# Mutating a nanobody against the Ruminococcus protease Prp

The target was the ribosomal processing cysteine protease Prp from Ruminococcus: MTKVDFLLHDGLITGFTITDHAEYGEEGSDILCAAISSAAYMTVNTITDILGIVVGVEVKDGYMEVKLEEEDAPKAKTILDGFQLHIQGLKEEYDEFIKIKISEV

The starting nanobody, numbered sequentially along its chain: EVQLVESGGGLVQPGGSLRLSCVGSGRDFRIIGAGWYRQAPGQEPEFLARIGVRGRTTYADSVKGRFTISRDLAKSTVYLQMDYLKPEDTAVYYCNALFLYSDDDAWGQGTQVTVSS

Co-folded model of the target and the binder:
Amino acid sequence: MTKVDFLLHDGLITGFTITDHAEYGEEGSDILCAAISSAAYMTVNTITDILGIVVGVEVKDGYMEVKLEEEDAPKAKTILDGFQLHIQGLKEEYDEFIKIKISEV
Amino acid sequence: EVQLVESGGGLVQPGGSLRLSCVGSGRDFRIIGAGWYRQAPGQEPEFLARIGVRGRTTYADSVKGRFTISRDLAKSTVYLQMDYLKPEDTAVYYCNALFLYSDDDAWGQGTQVTVSS
């Protein structure tokens, strides 16, 4: 089960974490892990390389964390909202394999 | 704060039609998934229809072919078109919706539908 936690402050996504990711060997979960990873990297690369925003990124086995400075969150609102919507759509199709949490920070 | 308000209920003769609306309002305006339920007095709530994040619809067997769920994302509104109404459809109808930035569904207060001669 992959957990995606969206960090929210004053109505804006300021970051996200992905945990318990990349468990192989179950039918459907390998494809889902790849889909989540692809969307997450597209999100981060758009923020860093297209929008020019410095973000805190930590990646390790089965774990990814992305954090923006509070002042930068409005600049990345569109792509971060799009990422959340995308993950909600994946959860609808793969409900037993994704847990979504919204955390106020 | 996010709120849902149902409307369009009322009294209708058997065989008639009604269109229920459920309007979302508040700071987070985007309904990303929604459903309709009904409850008659003394009964458990009954699932009727759901429209998902990607627009996929599902219906309870009891209403399939008679009820149609739809949405207008620009207006944050979900609809339930109810055709060929029967006395058994008499109930309070509730919408629920999942909003962007929420991990739980929100619920409306309900609208009464009465099908009677």
């Amino acid at each position: 089960m992959t957990k995606v936690d969206f960090l929210l402050h004053d109505g804006l996504i300021t970051g996200f974490t992905i945990t318990d990711h990349a468990e192989y060997g179950e039918e459907g979960s390998d494809i889902l892990c790849a889909a989540i990873s692809s969307a997450a990297y597209m999100t981060v690369n758009t923020i860093t390389d297209i929008l020019g925003i410095v973000v805190g990124v930590e990646v390790k086995d089965g774990y990814m964390e992305v954090k923006l400075e509070e002042e930068d969150a409005p600049k990345a609102k569109t792509i971060l909202d799009g990422f959340q919507l995308h993950i909600q759509g994946l959860k609808e199709e793969y409900d037993e394999f994704i847990k979504i949490k919204i955390s106020e920070v | 704060e996010v709120q849902l308000v149902e409307s369009g209920g009322g009294l209708v003769q058997p065989g008639g039609s009604l269109r229920l609306s459920c309007v979302g309002s508040g700071r987070d305006f985007r309904i990303i998934g929604a459903g309709w339920y009904r409850q008659a007095p003394g009964q458990e709530p009954e699932f009727l229809a759901r429209i998902g994040v990607r627009g996929r619809t599902t219906y309870a067997d009891s209403v399939k072919g008679r009820f149609t769920i739809s949405r207008d994302l620009a207006k944050s509104t979900v609809y339930l078109q109810m055709d060929y109404l029967k006395p058994e459809d008499t109930a309070v109808y509730y919408c629920n919706a999942l909003f962007l930035y929420s991990d739980d569904d929100a619920w409306g207060q309900g609208t009464q539908v009465t099908v009677s001669s």

The site centered on a helical stretch of the target from Lys77 to Glu93, flanked by strand residues including Leu8, Ile13 and Ile102. The nanobody approached it with all three CDR loops. Every structure here was computed, and every verdict on binding came from a prediction of the interface, not a measurement.

## Step 1: Val53 to Arg

Changing CDR2's Val53 to Arg was predicted to be very harmful. The valine had rested against target Leu85, Gln88, Gly89 and Glu92, with a backbone hydrogen bond to Glu92. The variant could not be placed reliably, perhaps because a long, charged side chain did not fit so close to the helix.

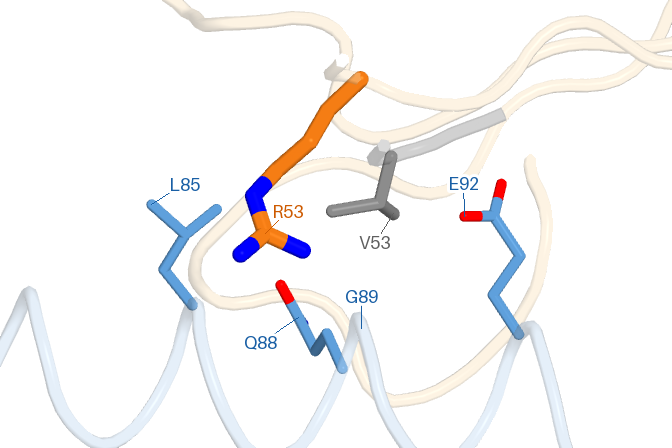
Val53 to Arg near target Leu85, Gln88, Gly89 and Glu92, with the old side chain gray, the new one orange and target residues blue. Here and below, any dashes link polar atoms that lie close in one sampled model; some don't hold up in repeat predictions, and the text doesn't count them.

## Step 2: Leu100 to Pro

With Leu100 to Pro in CDR3, computed binding went down sharply. Leucine had lain against target Asp81 and Gln84, and no convincing complex remained. Proline is shorter and constrains the backbone, so it probably disturbed both packing and loop shape.

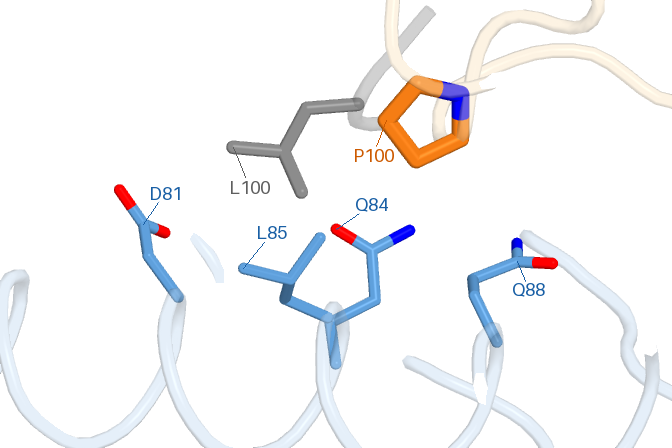
Leu100 to Pro, laid onto the earlier pose, near target Asp81, Gln84, Leu85 and Gln88.

## Step 3: Ile32 to Ala, Arg54 to Lys, Leu100 to Ile

These three mutations were computed to be strongly unfavorable. Ile32 in CDR1 had covered target Leu85 and Gln88, Arg54 in CDR2 had touched Gly89, and Leu100 had met Asp81 and Gln84. The binding mode became uncertain, plausibly from lost packing, though no single mutation could be blamed.

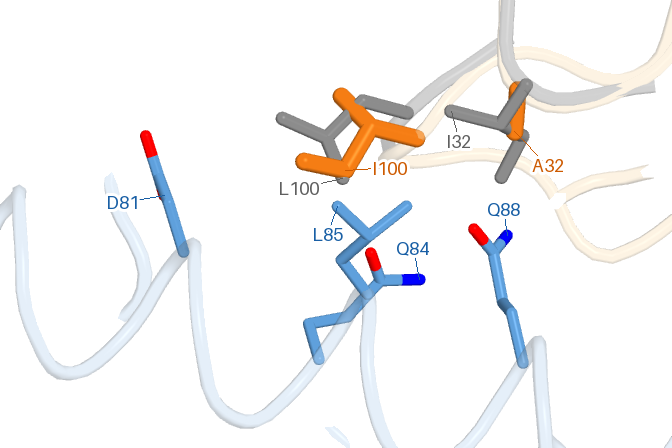
Leu100 to Ile and Ile32 to Ala near target Asp81, Gln84, Leu85 and Gln88.

## Step 4: Arg56 to Asn

Arg56 to Asn in CDR2 was predicted to be harmless but no better, and was not kept. Arginine had grazed target Glu93 and asparagine grazed Glu92, suggesting that this peripheral position contributed little.

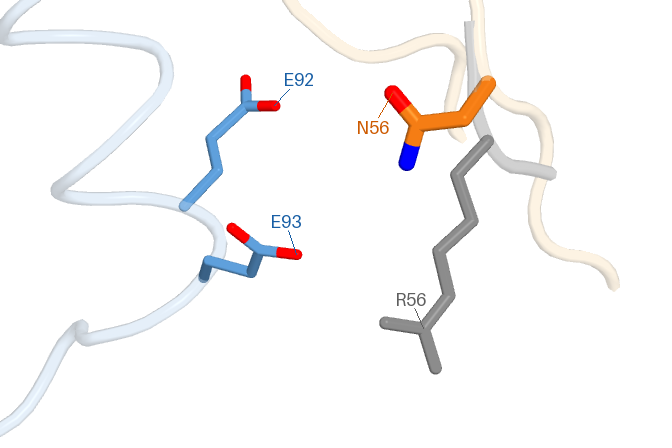
Arg56 to Asn near target Glu92 and Glu93.

## Step 5: Tyr101 to Arg, Asp103 to Glu

Computed binding went up greatly with this CDR3 pair, making it the best design so far. Tyr101 had contacted target Leu8, Ile13 and Asp81 and hydrogen-bonded to Lys77, Asp81 and Gln84. Arginine kept the Leu8 and Ile13 packing, formed a salt bridge with Asp81, and hydrogen-bonded to Gln84 and the Gly11 backbone. Its greasy stem and charged tip seemed to suit this mixed surface, despite the like charge of nearby Lys77.

Glu103 retained aspartate's packing and hydrogen bond with target Ile102 and also reached target Lys101. Elsewhere, binder Arg30 paired with Asp81, and binder Leu100 gained a backbone hydrogen bond to Gln88. The two mutations shared the credit.

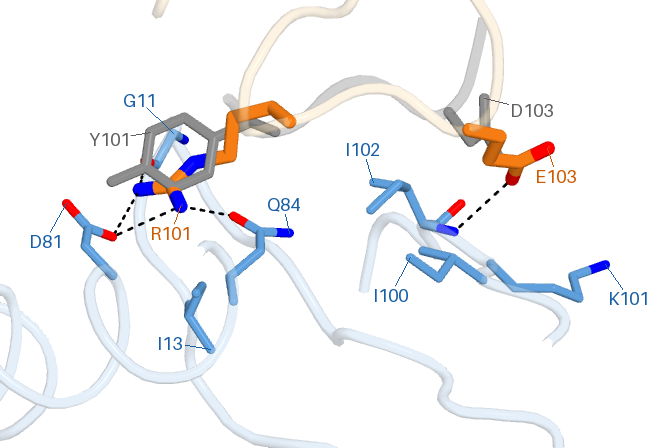
Tyr101 to Arg and Asp103 to Glu near target Gly11, Ile13, Asp81, Gln84, Lys101 and Ile102.

## Step 6: Arg101 to Tyr, Ser102 to Leu

This pair was predicted to be severely harmful. Tyrosine restored its earlier contacts but gave up the salt bridge to target Asp81 and the bond to Gly11. Leu102 only brushed the target, losing serine's backbone hydrogen bond to Gln88, while binder Leu100 let go of Leu85 and Gln88. Either mutation could have shifted the loop.

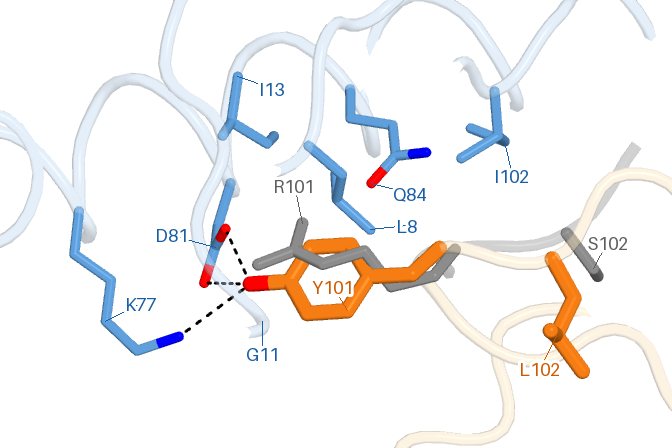
Arg101 to Tyr and Ser102 to Leu near target Leu8, Gly11, Ile13, Asp81, Gln84 and Ile102.

## Step 7: Arg30 to Ser, Arg101 to Tyr, Asp104 to Glu

Together these were computed to be unfavorable. Both arginines had formed salt bridges with target Asp81, which neither replacement could do. Ser30 made no lasting contact, nor did binder position 104 before or after. Leu100 again lost Leu85 and Gln88, this time with binder Ser102 unchanged, hinting that Arg101 helped position the loop.

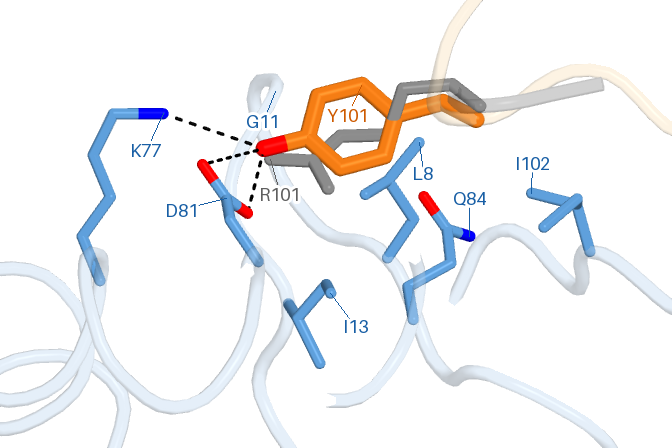
Arg101 to Tyr near target Leu8, Gly11, Ile13, Lys77, Asp81 and Gln84.

## Step 8: Leu98 to Phe, Arg101 to Lys, Glu103 to Gly

Computed binding went down steeply for this CDR3 trio, and no dependable pose emerged. Leu98 had only skimmed target Gln88. Lysine kept the positive charge but lacked arginine's broad hydrogen-bonding tip, while glycine removed the side chain that had met target Lys101 and Ile102. Any of the three might have contributed.

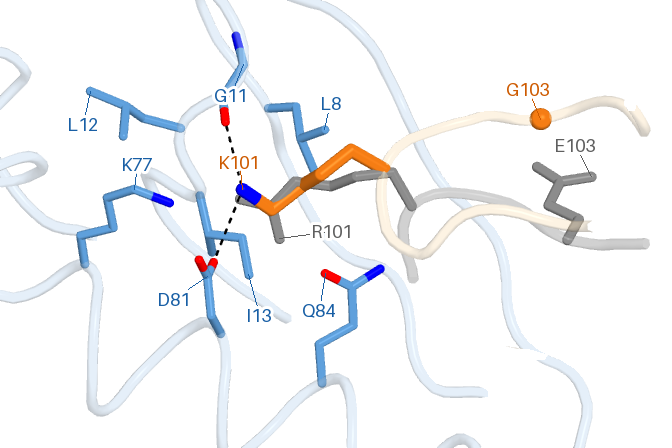
Arg101 to Lys and Glu103 to Gly, with target Leu8, Gly11, Ile13, Lys77, Asp81 and Gln84.

## Step 9: Phe29 to Tyr, Ser102 to Ala, Asp104 to Glu

This set left computed binding about level and was not carried forward. Binder positions 29 and 104 made no stable contact, and Ala102 kept the backbone hydrogen bond to target Gln88, which needed no serine hydroxyl. Binder Arg30 lost its salt bridge with Asp81 at no evident net cost.

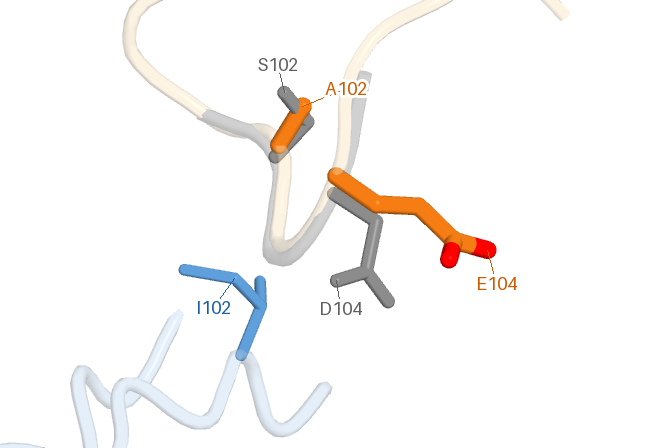
Ser102 to Ala and Asp104 to Glu near target Ile102.

## Step 10: Arg30 to Lys, Ile32 to Val, Phe99 to Tyr

Though conservative, these mutations were predicted to be very harmful. Lys30 did not hold target Asp81, and the shorter Val32 kept Leu85 but lost Gln88. Binder position 99 scarcely met Gln88 either way. Since Arg30's bridge had looked dispensable, reduced packing at position 32 was a plausible but unproven cause.

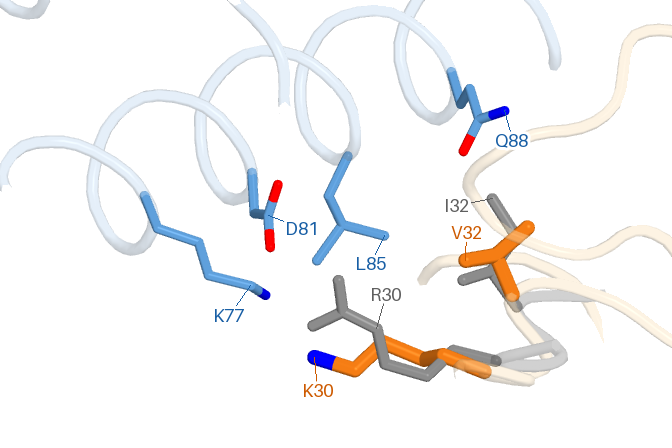
Ile32 to Val and Arg30 to Lys near target Lys77, Asp81, Leu85 and Gln88.

## Step 11: Phe29 to Tyr, Ala34 to Gly, Ser102 to Ala

This combination was computed to be favorable and became the best design so far. Neither CDR1 position held the target, and Ala102 preserved the bond to Gln88. Binder Arg30 lost both its bridge to Asp81 and its proximity to the like-charged Lys77. The contacts did not explain the gain. Comparison with step 9 pointed to Gly34, or to keeping binder Asp104.

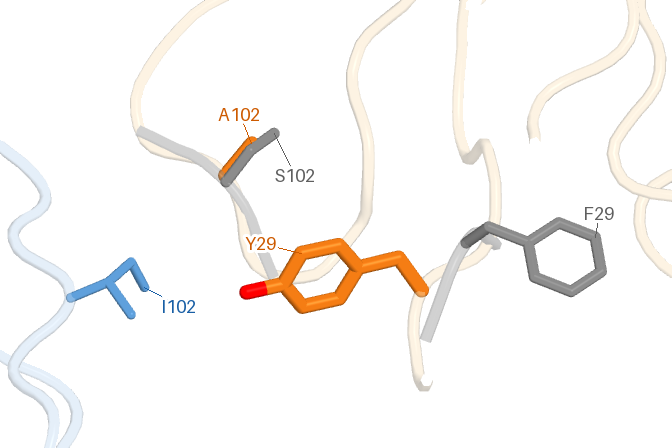
Ser102 to Ala and Phe29 to Tyr, with target Ile102.

## Step 12: Glu103 to Met

Glu103 to Met alone sent computed binding far down. In the best design so far, glutamate had formed a salt bridge with target Lys101 and a hydrogen bond to the backbone of target Ile102. Methionine kept only the Ile102 packing, suggesting that this strand needed a carboxylate partner, not just a side chain of similar length.

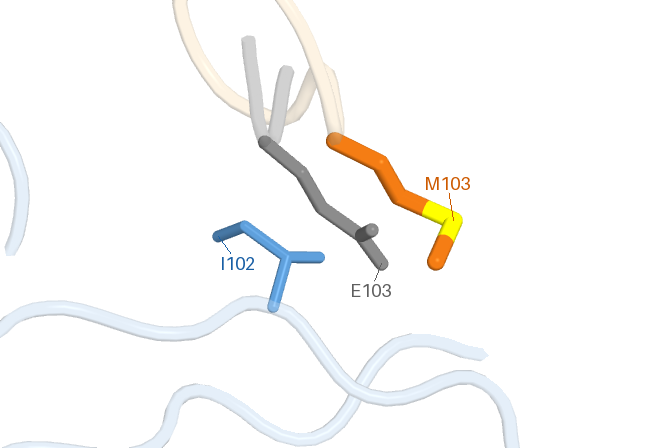
Glu103 to Met near target Ile102, with the old binder laid onto the new pose.

## Step 13: Val53 to Ile, Glu103 to Pro

The pair was computed to be highly unfavorable, leaving no trustworthy complex. Proline removed the carboxylate that had engaged target Lys101 and Ile102, which might have been enough. Isoleucine may also have crowded Gly89 and Glu92, where valine had sat.

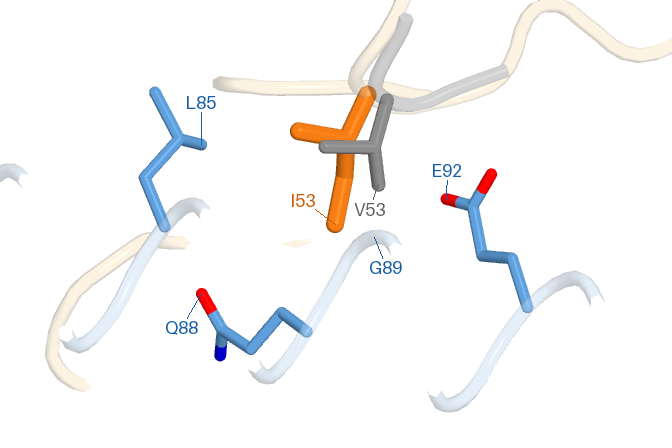
Val53 to Ile near target Leu85, Gln88, Gly89 and Glu92.

## Step 14: Arg54 to Tyr, Arg101 to Tyr

Computed binding went down heavily with these two tyrosines. Tyr54 lay against target Gly89 but lost arginine's salt bridge to Glu93, which binder Arg56 took over. Tyr101 again gave up the Asp81 salt bridge and the Gly11 bond, and binder Leu100 lost Gln84, Leu85 and Gln88. The recurring pattern implicated position 101 without clearing position 54.

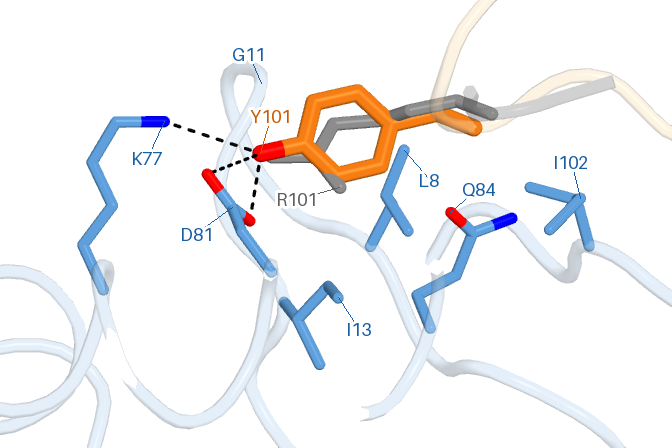
Arg101 to Tyr near target Leu8, Gly11, Ile13, Lys77, Asp81 and Gln84.

## Step 15: Asp28 to Gly

Asp28 to Gly in CDR1 was predicted to be helpful, giving a new best design so far. Aspartate's contact with target Gly11 disappeared, while binder Tyr29 gained a hydrogen bond to Lys77. Glycine's flexibility may have let the loop bring that hydroxyl within reach.

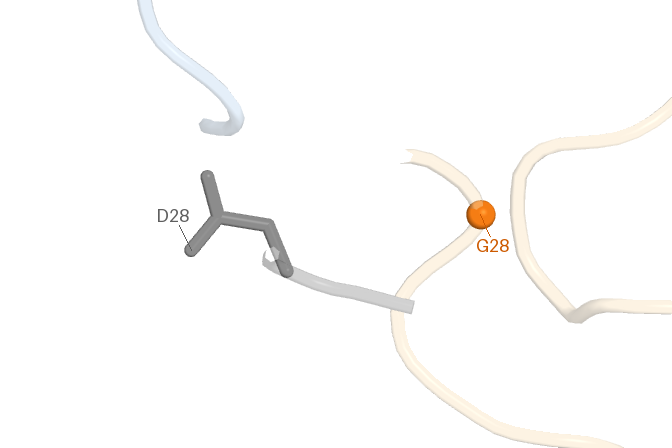
Asp28 to Gly, with the old binder laid onto the new pose and no target residue close enough to draw.

## Step 16: Arg54 to Gln, Arg101 to Ile

These mutations were predicted to be extremely harmful, and the variant had no reliable placement. Neutral glutamine could not form the salt bridge to target Glu93. Isoleucine could replace neither the bridge to Asp81 nor the side-chain hydrogen bonds to Gly11 and Gln84. Both losses may have mattered.

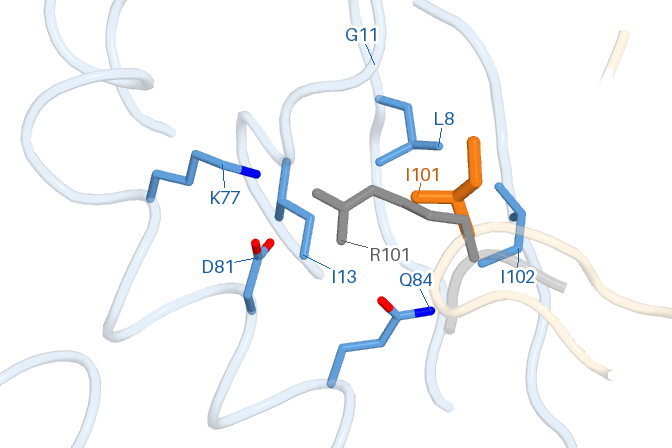
Arg101 to Ile near target Leu8, Gly11, Ile13, Lys77, Asp81 and Gln84.

## The final design and what Prp wanted

The overall best design came from step 15: EVQLVESGGGLVQPGGSLRLSCVGSGRGYRIIGGGWYRQAPGQEPEFLARIGVRGRTTYADSVKGRFTISRDLAKSTVYLQMDYLKPEDTAVYYCNALFLRAEDDAWGQGTQVTVSS

It carried Asp28 to Gly, Phe29 to Tyr, Ala34 to Gly, Tyr101 to Arg, Ser102 to Ala and Asp103 to Glu. Its interface was modelled with confidence, and its predicted binding was far better than at the start.

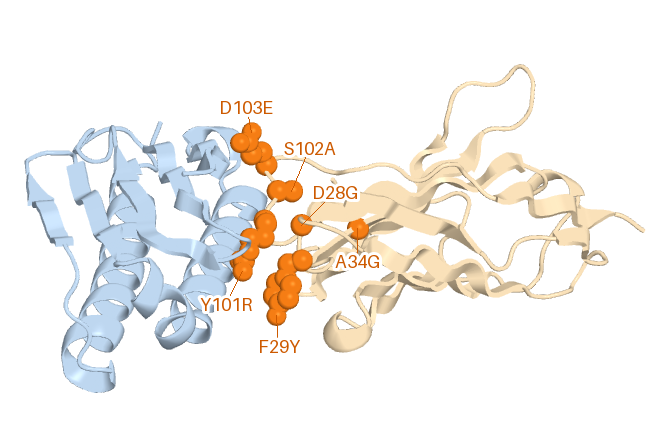
The final complex, with the target pale blue, the binder pale orange and side chains that differ from the start as orange spheres.

The predictions favored arginine at binder position 101, spanning target Leu8, Ile13 and Asp81, and glutamate at 103, bonding to the backbone of target Ile102. Along the helix, they favored closely fitting aliphatic side chains at binder Ile32, Val53 and Leu100, with Arg54 facing target Glu93. Small residues suited binder position 102, whose backbone held Gln88, and glycine at 28 apparently let Tyr29 reach Lys77.

The clearest things to avoid were arginine at binder position 53, proline at 100 and methionine at 103. Shrinking Ile32 or replacing Arg54 or Arg101 also went with lower computed binding, though always alongside other mutations.